Engineer: The target is a glycoside hydrolase family 8 protein from Ruminiclostridium cellobioparum.

Target sequence: MLLIMVGRAEIDGENVNKKSNYMDRPFWQKAAGASRQYLHISCDKDTGMAPEYAEFDGTPKKLFRDFQFYSDAYRVAMNIGLDAAWFNKDASLGEIVDRLQVFFSENTTFGQYKAYTIKGEPFDEPAMHSVAIIATNAAGSLAARGKYRLQWVRDFWELPLRKGERRYYDNCLYFFCLLMLAGEYNMYI

Starting minibinder: MNFYEKYRKHLLGKIEELIDIFEENPGDDDDDDDDDEEEEKKFLKFLKKVLKKLKKKYKKEKKKQ

Co-folded model of the target and the binder:
């Protein structure tokens, strides 16, 4: 939950209550700083993958089916990208996205993803939301500086929207990531 | 057409396509959550709101040029 909340941009976009953040600003700045540091700890040093569930010390927490990089973990790259675009406080977070993009570009076939450990070891389980993986890697390019950053944005820009099963989650992330890359996200969220 | 207009056209087109996808087959996502249809309806309303605001914004900015 904590990692997911850091990964979600519960930020003062178009909300008229955005002014209230100024009253609590020192607290939220400290929480954002702690959350950024937590990402450095919890995201794998080699793959950049975050576990869906983690302990306070950043180690993967075994819940349910024990898939580490799965589902809600995909949002971490998108949130790093948004953090860079909005605040630009910790440029080193982009290195996490660089590692993640290298993993997917060099170790997978585009669009054919699985559940993985945070070390990038595949389970015999397909990823439910391959569109979300692509979209969030592309949005992460707002922070990334590695050799694949432009390729991910280009591939996402041409990616078809999902139809049929699992379309809601994938298309929500598609839409938000598209807004982020276009510079329009602040207007609505 | 300049670079920003190309990106804006693409964004608006994708939002229109999203609206079509969710209007044609409401509740077609079978994640086994009985309120998925209700969340899709909320998202559809949001998509239409964003599309309207972006079209108005881009039309206004184009007239300034």
């Amino acid at each position: 939950m904590l990692l997911i909340m850091v990964g979600r941009a519960e930020i003062d976009g178009e909300n008229v209550n955005k002014k209230s953040n100024y009253m609590d600003r020192p607290f939220w700045q400290k929480a954002a700083g702690a959350s950024r540091q937590y990402l450095h700890i919890s995201c794998d040093k080699d793959t950049g993958m975050a576990p869906e569930y983690a302990e306070f010390d950043g180690t993967p927490k075994k819940l349910f089916r024990d898939f580490q990089f799965y589902s809600d973990a995909y949002r971490v790259a998108m949130n790093i990208g948004l953090d860079a675009a909005w605040f630009n406080k910790d440029a080193s977070l982009g290195e996490i996205v660089d590692r993640l993009q290298v993993f997917f570009s060099e170790n997978t076939t585009f669009g054919q993803y699985k559940a993985y450990t945070i070390k990038g070891e595949p389970f015999d389980e397909p990823a439910m939301h391959s569109v979300a993986i692509i979209a969030t890697n592309a949005a992460g390019s707002l922070a990334a500086r590695g050799k694949y950053r432009l390729q991910w944005v280009r591939d996402f820009w041409e990616l078809p929207l999902r139809k049929g099963e699992r379309r809601y989650y994938d298309n929500c992330l598609y839409f938000f990531c598209l807004l982020m890359l276009a510079g329009e996200y602040n207007m609505y969220i | 057409m300049n670079f920003y207009e190309k990106y804006r056209k693409h964004l608006l087109g994708k939002i229109e396509e999203l609206i079509d996808i969710f209007e044609e087959n409401p509740g077609d996502d079978d994640d086994d959550d009985d309120d998925d249809e209700e969340e899709e309806k909320k998202f559809l309303k949001f998509l239409k709101k964003v599309l309207k605001k972006l079209k108005k914004k881009y039309k206004k900015e184009k007239k300034k040029q």

Analyst: Every structure here, like every gain, loss or tie in binding, is a computational estimate rather than a measurement.

Engineer: Is binding lost when the first step puts K14H, P26F and K49Q into the binder?

Analyst: Yes, predicted binding declines, so the starting design remains the reference, meaning the best so far. K14, in the binder's first helix, lies against the target's L161, Y174 and L178. Histidine adds a hydrogen bond to Y174 but no longer reaches L178. In the binder's loop, P26F gives up a faint contact with target R167, while position 49 has no lasting contact either way. Binder I21 and F22 also lose hold of R167, and no single swap can be blamed.

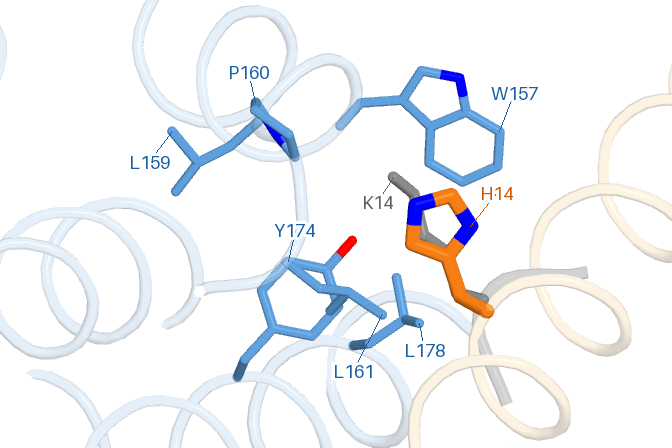
The K14H swap, old side chain gray and new one orange, with target residues including L161, Y174 and L178 in blue. These views use one predicted model apiece and draw its polar contacts as dashes; the description keeps to bonds found in a majority of the models.

Engineer: Would the F46L variant outcompete the reference for the target?

Analyst: Yes, it is predicted to, and it becomes the reference. On the binder's second helix, F46 touches target F175, Y188 and I189. Leucine keeps F175 and I189 and trades Y188 for F176, while binder Y7 picks up target L181. The smaller, branched side chain may fit this hydrophobic patch better than a flat ring.

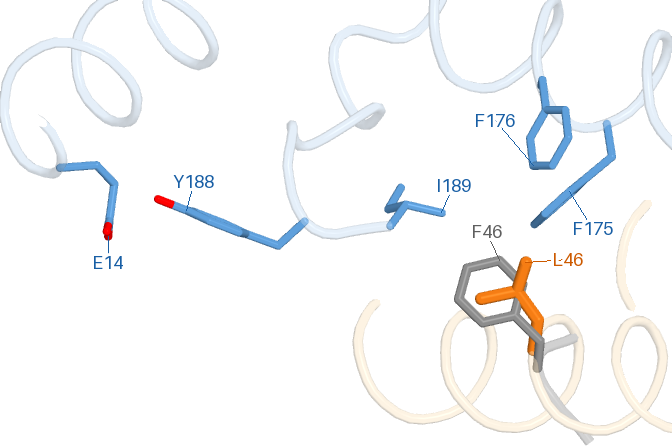
The F46L swap with target residues including F175, F176, Y188 and I189.

Engineer: Where does a variant with L18A, F43V and L54N land relative to the reference?

Analyst: Far below it in predicted binding. Binder L18 and F43 both rest on target N171 and F175, with L18 also reaching L161 and F43 covering Y168 and C172. Binder L54 lies against target E184. The variant can't be placed reliably, so its contacts are unknown. Removing so much hydrophobic bulk probably undermines the interface, though the swaps can't be separated.

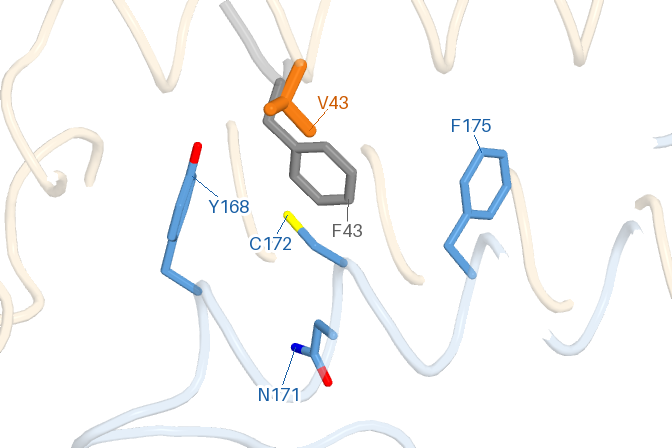
The F43V swap with target Y168, N171, C172 and F175.

Engineer: What's the binding verdict on D35E, L47E and V50T?

Analyst: Unfavorable: much weaker predicted binding. Position 35 loses its contact with target Y168. Positions 47 and 50 still touch target F175, but now offer its ring a carboxylate and a hydroxyl in place of plain hydrocarbon. The binder shifts, and its first helix loses contacts with target L161, L179 and L181 while making others. Burying a charge at 47 is a likely cost, though this step doesn't isolate it.

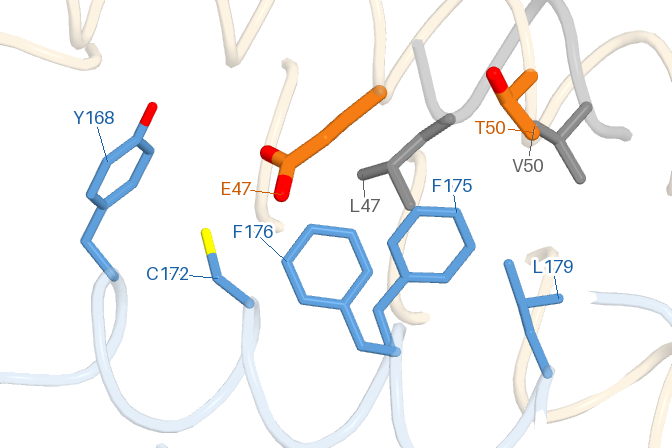
The V50T and L47E swaps with target residues including F175, F176 and L179.

Engineer: Do Y7L, E17D and L18Q reduce how well the binder holds onto the target?

Analyst: No, the modelled hold is about the same, and the reference stays. Leucine at 7 keeps target W157 and A182 but drops L181, and the shorter aspartate at 17 only grazes target L161. Glutamine at 18 leaves target F175 but hydrogen-bonds to the backbone of N171, which may repay the lost packing.

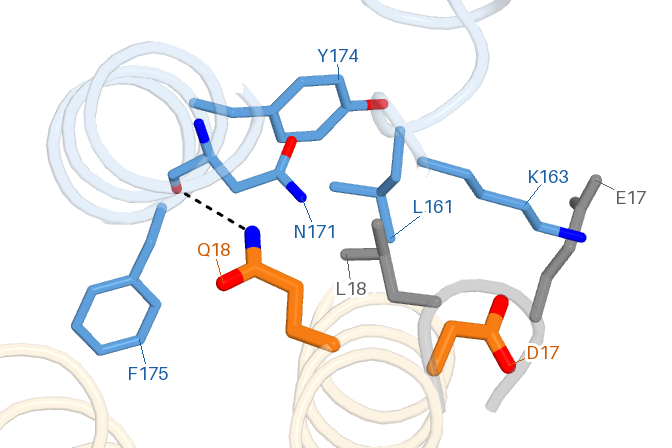
The L18Q and E17D swaps with target residues including L161, N171 and F175.

Engineer: What would you anticipate for binding with N2S?

Analyst: Essentially no predicted change, so it isn't kept. Position 2 sits at the binder's N-terminal end, where neither asparagine nor serine consistently meets the target.

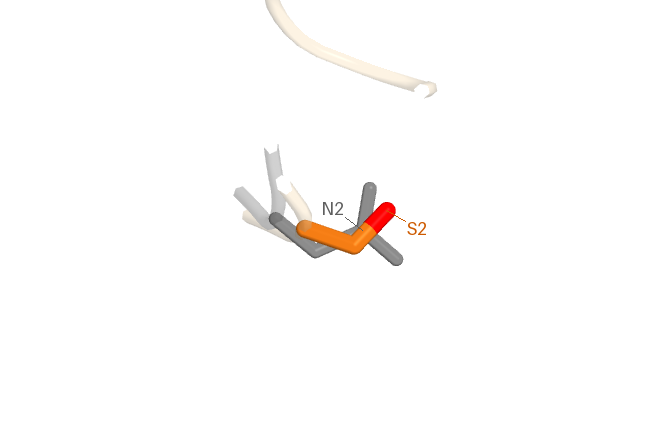
The N2S swap, with no target residue near enough to draw.

Engineer: Is binding lost with D30Q?

Analyst: No, it's preserved in the prediction, and the reference is unchanged. This loop position only brushes target E165, before and after. Removing a negative charge near a glutamate could relieve repulsion, but the contact seems too marginal to matter.

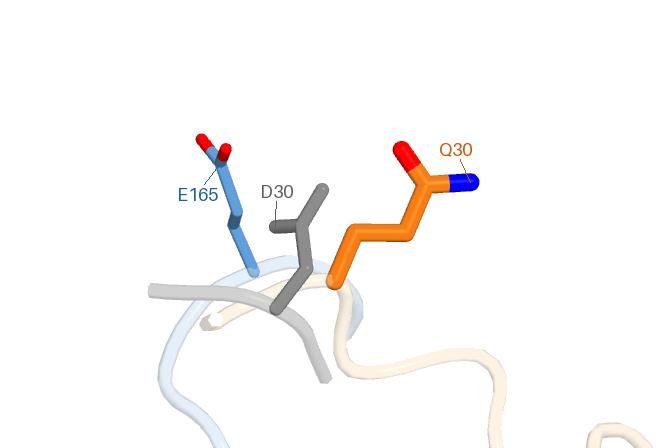
The D30Q swap with target E165.

Engineer: Would the D35Q variant outcompete the reference?

Analyst: Plausibly not; their computed binding is evenly matched, so D35 stays. Early in the second helix, the aspartate touches target Y168, whereas glutamine finds no regular partner. That contact looks dispensable, which points to L47E or V50T for the earlier drop involving D35E.

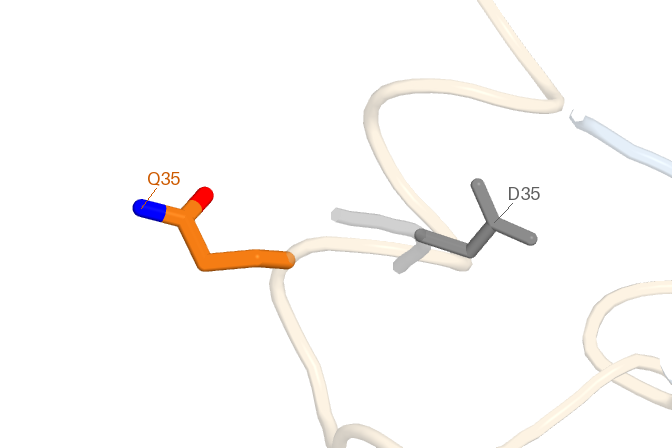
The D35Q swap, with the old binder laid onto the new pose and no target residue near enough to draw.

Engineer: Where does V50N land relative to the reference?

Analyst: On par in predicted binding, and it isn't carried forward. Asparagine sits against target F175 as valine does. Since a small polar side chain is tolerated here, L47E becomes a stronger suspect than V50T in that same drop.

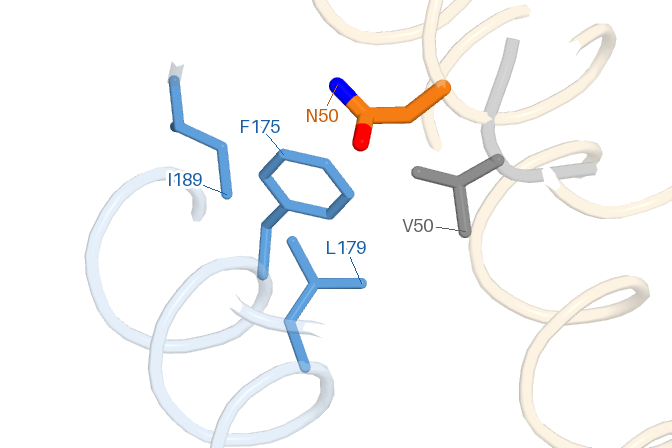
The V50N swap with target F175, L179 and I189.

Engineer: What's the verdict on E40A, L47A and Y58R?

Analyst: Unfavorable: binding is computed to be far weaker. Alanine at 40 still touches target Y168 but can't form glutamate's salt bridge with R167. Alanine at 47 still meets target F175, with less surface to offer. Binder Y58 lies against target E184 and hydrogen-bonds to it, while arginine makes no stable contact despite its opposite charge. The second helix is altered along its length, and any of these swaps could contribute.

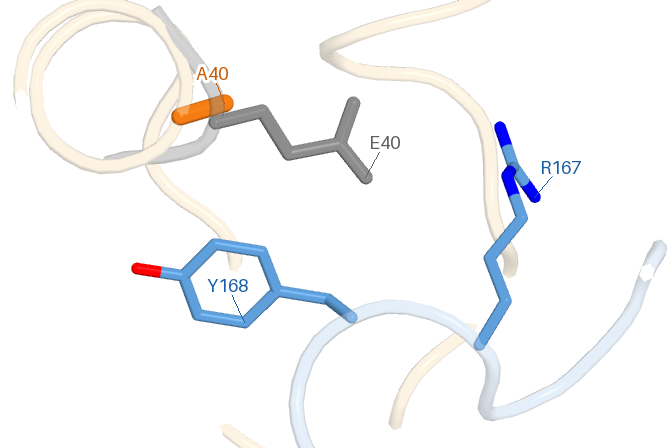
The E40A swap with target R167 and Y168.

Engineer: Do H10I, I21Q and D29Y loosen the binder's hold?

Analyst: Yes, the predicted hold is reduced. Isoleucine at 10 stays against target W157 but lacks histidine's hydrogen bond to its backbone. Tyrosine at 29 loses aspartate's bonds to the backbone of target R166 and R167. Glutamine at 21 exchanges packing against target L161 and K163 for hydrogen bonds to R167, N171 and the R162 backbone. New polar bonds must pay for displacing water, so they may not cover the combined losses.

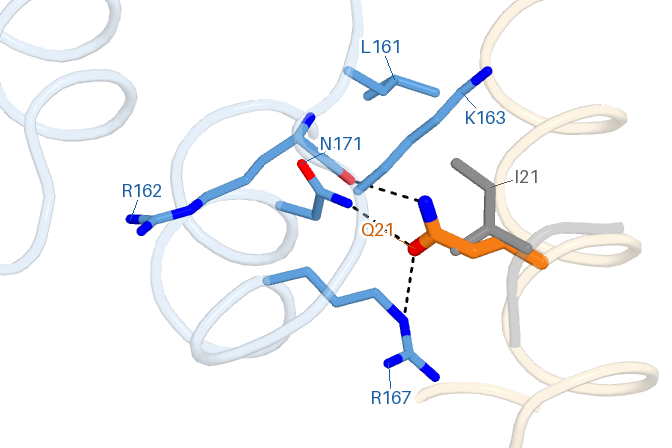
The I21Q swap with target L161, R162, K163, R167 and N171.

Engineer: What outcome would you anticipate from Y7F?

Analyst: Essentially no change in expected binding, so the reference stands. Phenylalanine keeps target W157 and A182 and lets go of L181, just as leucine does. The tyrosine hydroxyl apparently adds little.

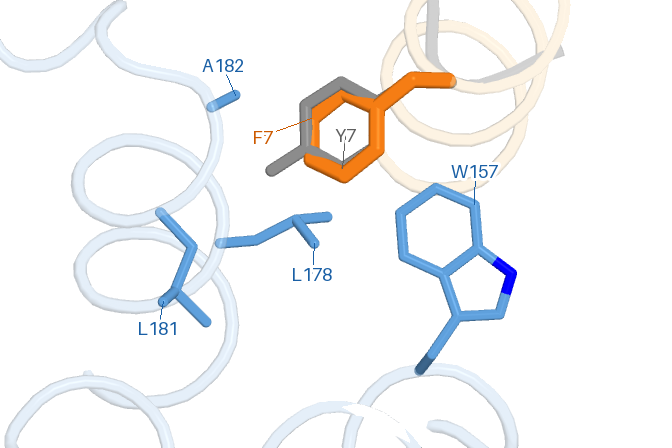
The Y7F swap with target W157, L178, L181 and A182.

Engineer: Is binding lost with K14Q, L18F and E40D?

Analyst: No, predicted binding is preserved, though the swaps aren't adopted. Glutamine at 14 leaves target L161 and hydrogen-bonds to Y174, and unlike histidine it retains L178. Phenylalanine at 18 keeps leucine's partners and adds target C172. Aspartate at 40 loses target R167 and Y168, but binder D29 forms its own salt bridge with R167. The gains and losses may cancel.

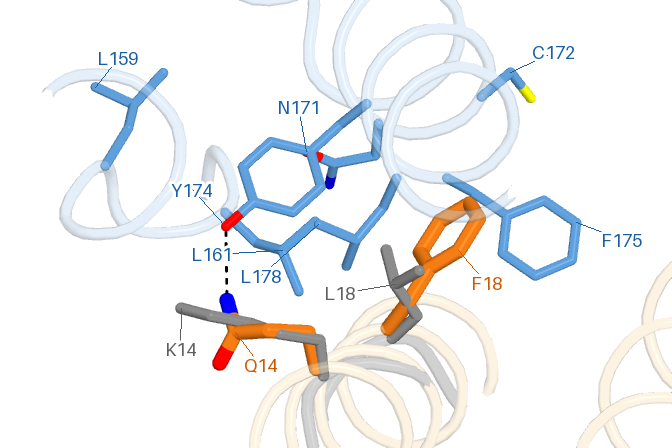
The K14Q and L18F swaps with target residues including L161, C172, Y174, F175 and L178.

Engineer: Would a variant with Y7M, E39K and K55E outcompete the reference?

Analyst: Yes, the prediction says it would, and these swaps join F46L in the new reference. Methionine at 7 keeps target W157 and A182 without L181, lysine at 39 touches target Y168 as glutamate does, and position 55 stays out of the interface. Binder I21 regains a backbone hydrogen bond to target R167, but the contacts don't clearly explain the gain. E39K interrupts an acidic run and E55 a lysine-rich one, perhaps easing repulsion within the binder. No swap can take the credit alone.

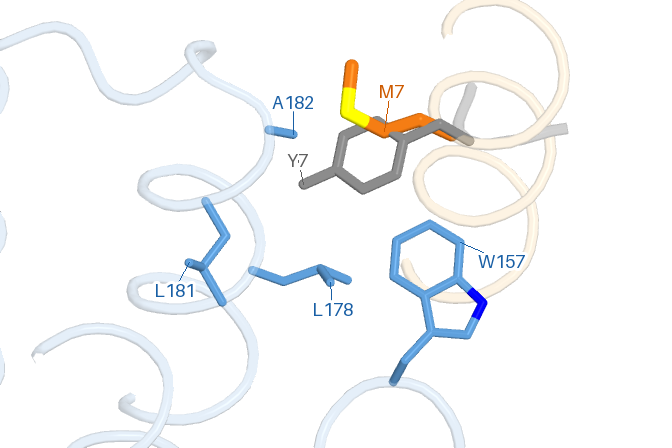
The Y7M swap with target W157, L178, L181 and A182.

Engineer: Where do I21P, E40D and K57R land relative to that reference?

Analyst: Far below it in modelled binding. Aspartate at 40 keeps the salt bridge with target R167 but loses Y168, and arginine at 57 keeps the bridge with target E184. Binder I21 lies across target L161, K163 and R167, while proline merely grazes R167 and loses the backbone hydrogen bond. Proline also disrupts helices, making it the likeliest cause, especially as E40D appears in an earlier tie.

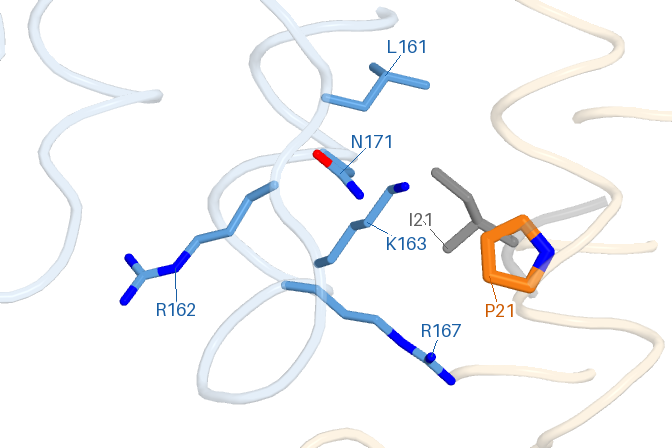
The I21P swap with target residues including L161, K163 and R167.

Engineer: What's the binding verdict on K56P?

Analyst: Unfavorable: weaker predicted binding. Neither side chain has a lasting target partner, so contacts don't account for it. Proline lacks the amide hydrogen a helix needs, and may distort the stretch that presents binder L54, K57 and Y58 to target E184.

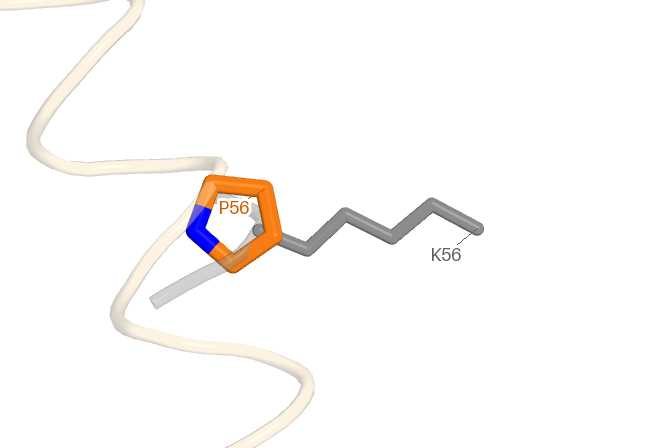
The K56P swap, with no target residue near enough to draw.

Engineer: Does L54K reduce how well the binder holds on?

Analyst: Yes, the predicted hold is greatly reduced. Lysine touches target E184 as leucine does and even adds a salt bridge. However, binder Y58 loses both its packing and its hydrogen bond with E184, and binder I21 loses its backbone bond to target R167. The new charge pair seems to displace a more useful arrangement.

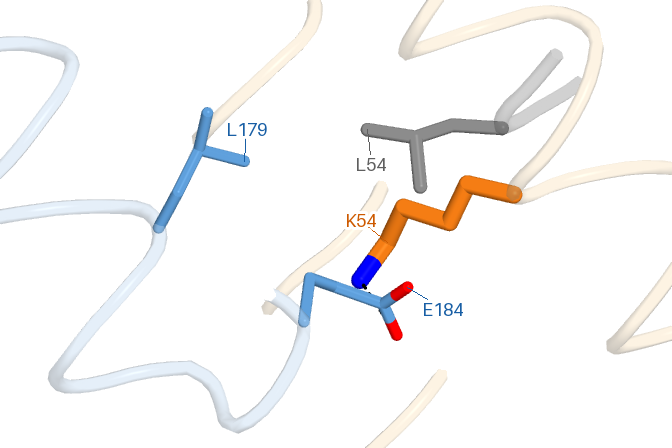
The L54K swap with target L179 and E184.

Engineer: Which design comes out best overall?

Analyst: The one carrying Y7M, E39K, F46L and K55E. It is predicted to bind better than the start, with a confidently modelled interface.

Final sequence: MNFYEKMRKHLLGKIEELIDIFEENPGDDDDDDDDDEEKEKKFLKLLKKVLKKLEKKYKKEKKKQ

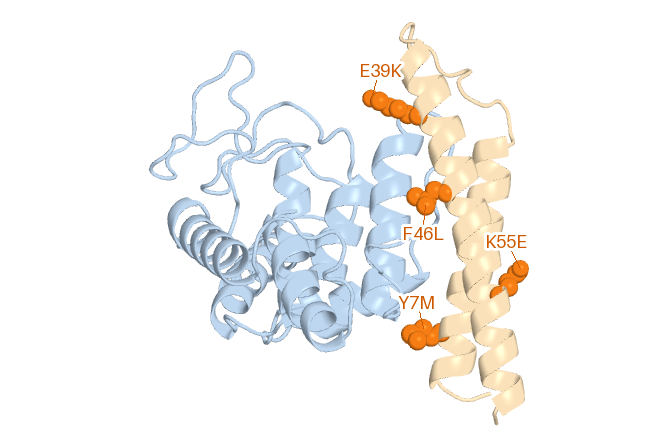
The whole final complex, target pale blue and binder pale orange, with side chains that differ from the start as orange spheres.

Engineer: What does this target want from a binder?

Analyst: The predictions favor two intact helices presenting a hydrophobic face to target F175 and its neighbors, through binder I15, L18, F43, L46, L47 and V50. Leucine over phenylalanine at 46 is the only gain traced to a single swap. Large nonpolar side chains look preferable at 43 and 47, judging from combined swaps, whereas 50 accepts asparagine and 18 takes glutamine or phenylalanine alongside other changes.

Around that core, the favored design sets a hydrophobic residue at 7 and a hydrogen-bonding histidine at 10 against target W157, and a long side chain at 14 against target Y174 and L178. Binder I21, F22 and E40 gather around target R167, and binder L54, K57 and Y58 around target E184. Binder positions 2, 30 and 35 appear forgiving.

The predictions argue against shrinking several core side chains together, charging position 47, replacing leucine with lysine at 54 even for a salt bridge, and placing proline in a helix, even where it doesn't touch the target.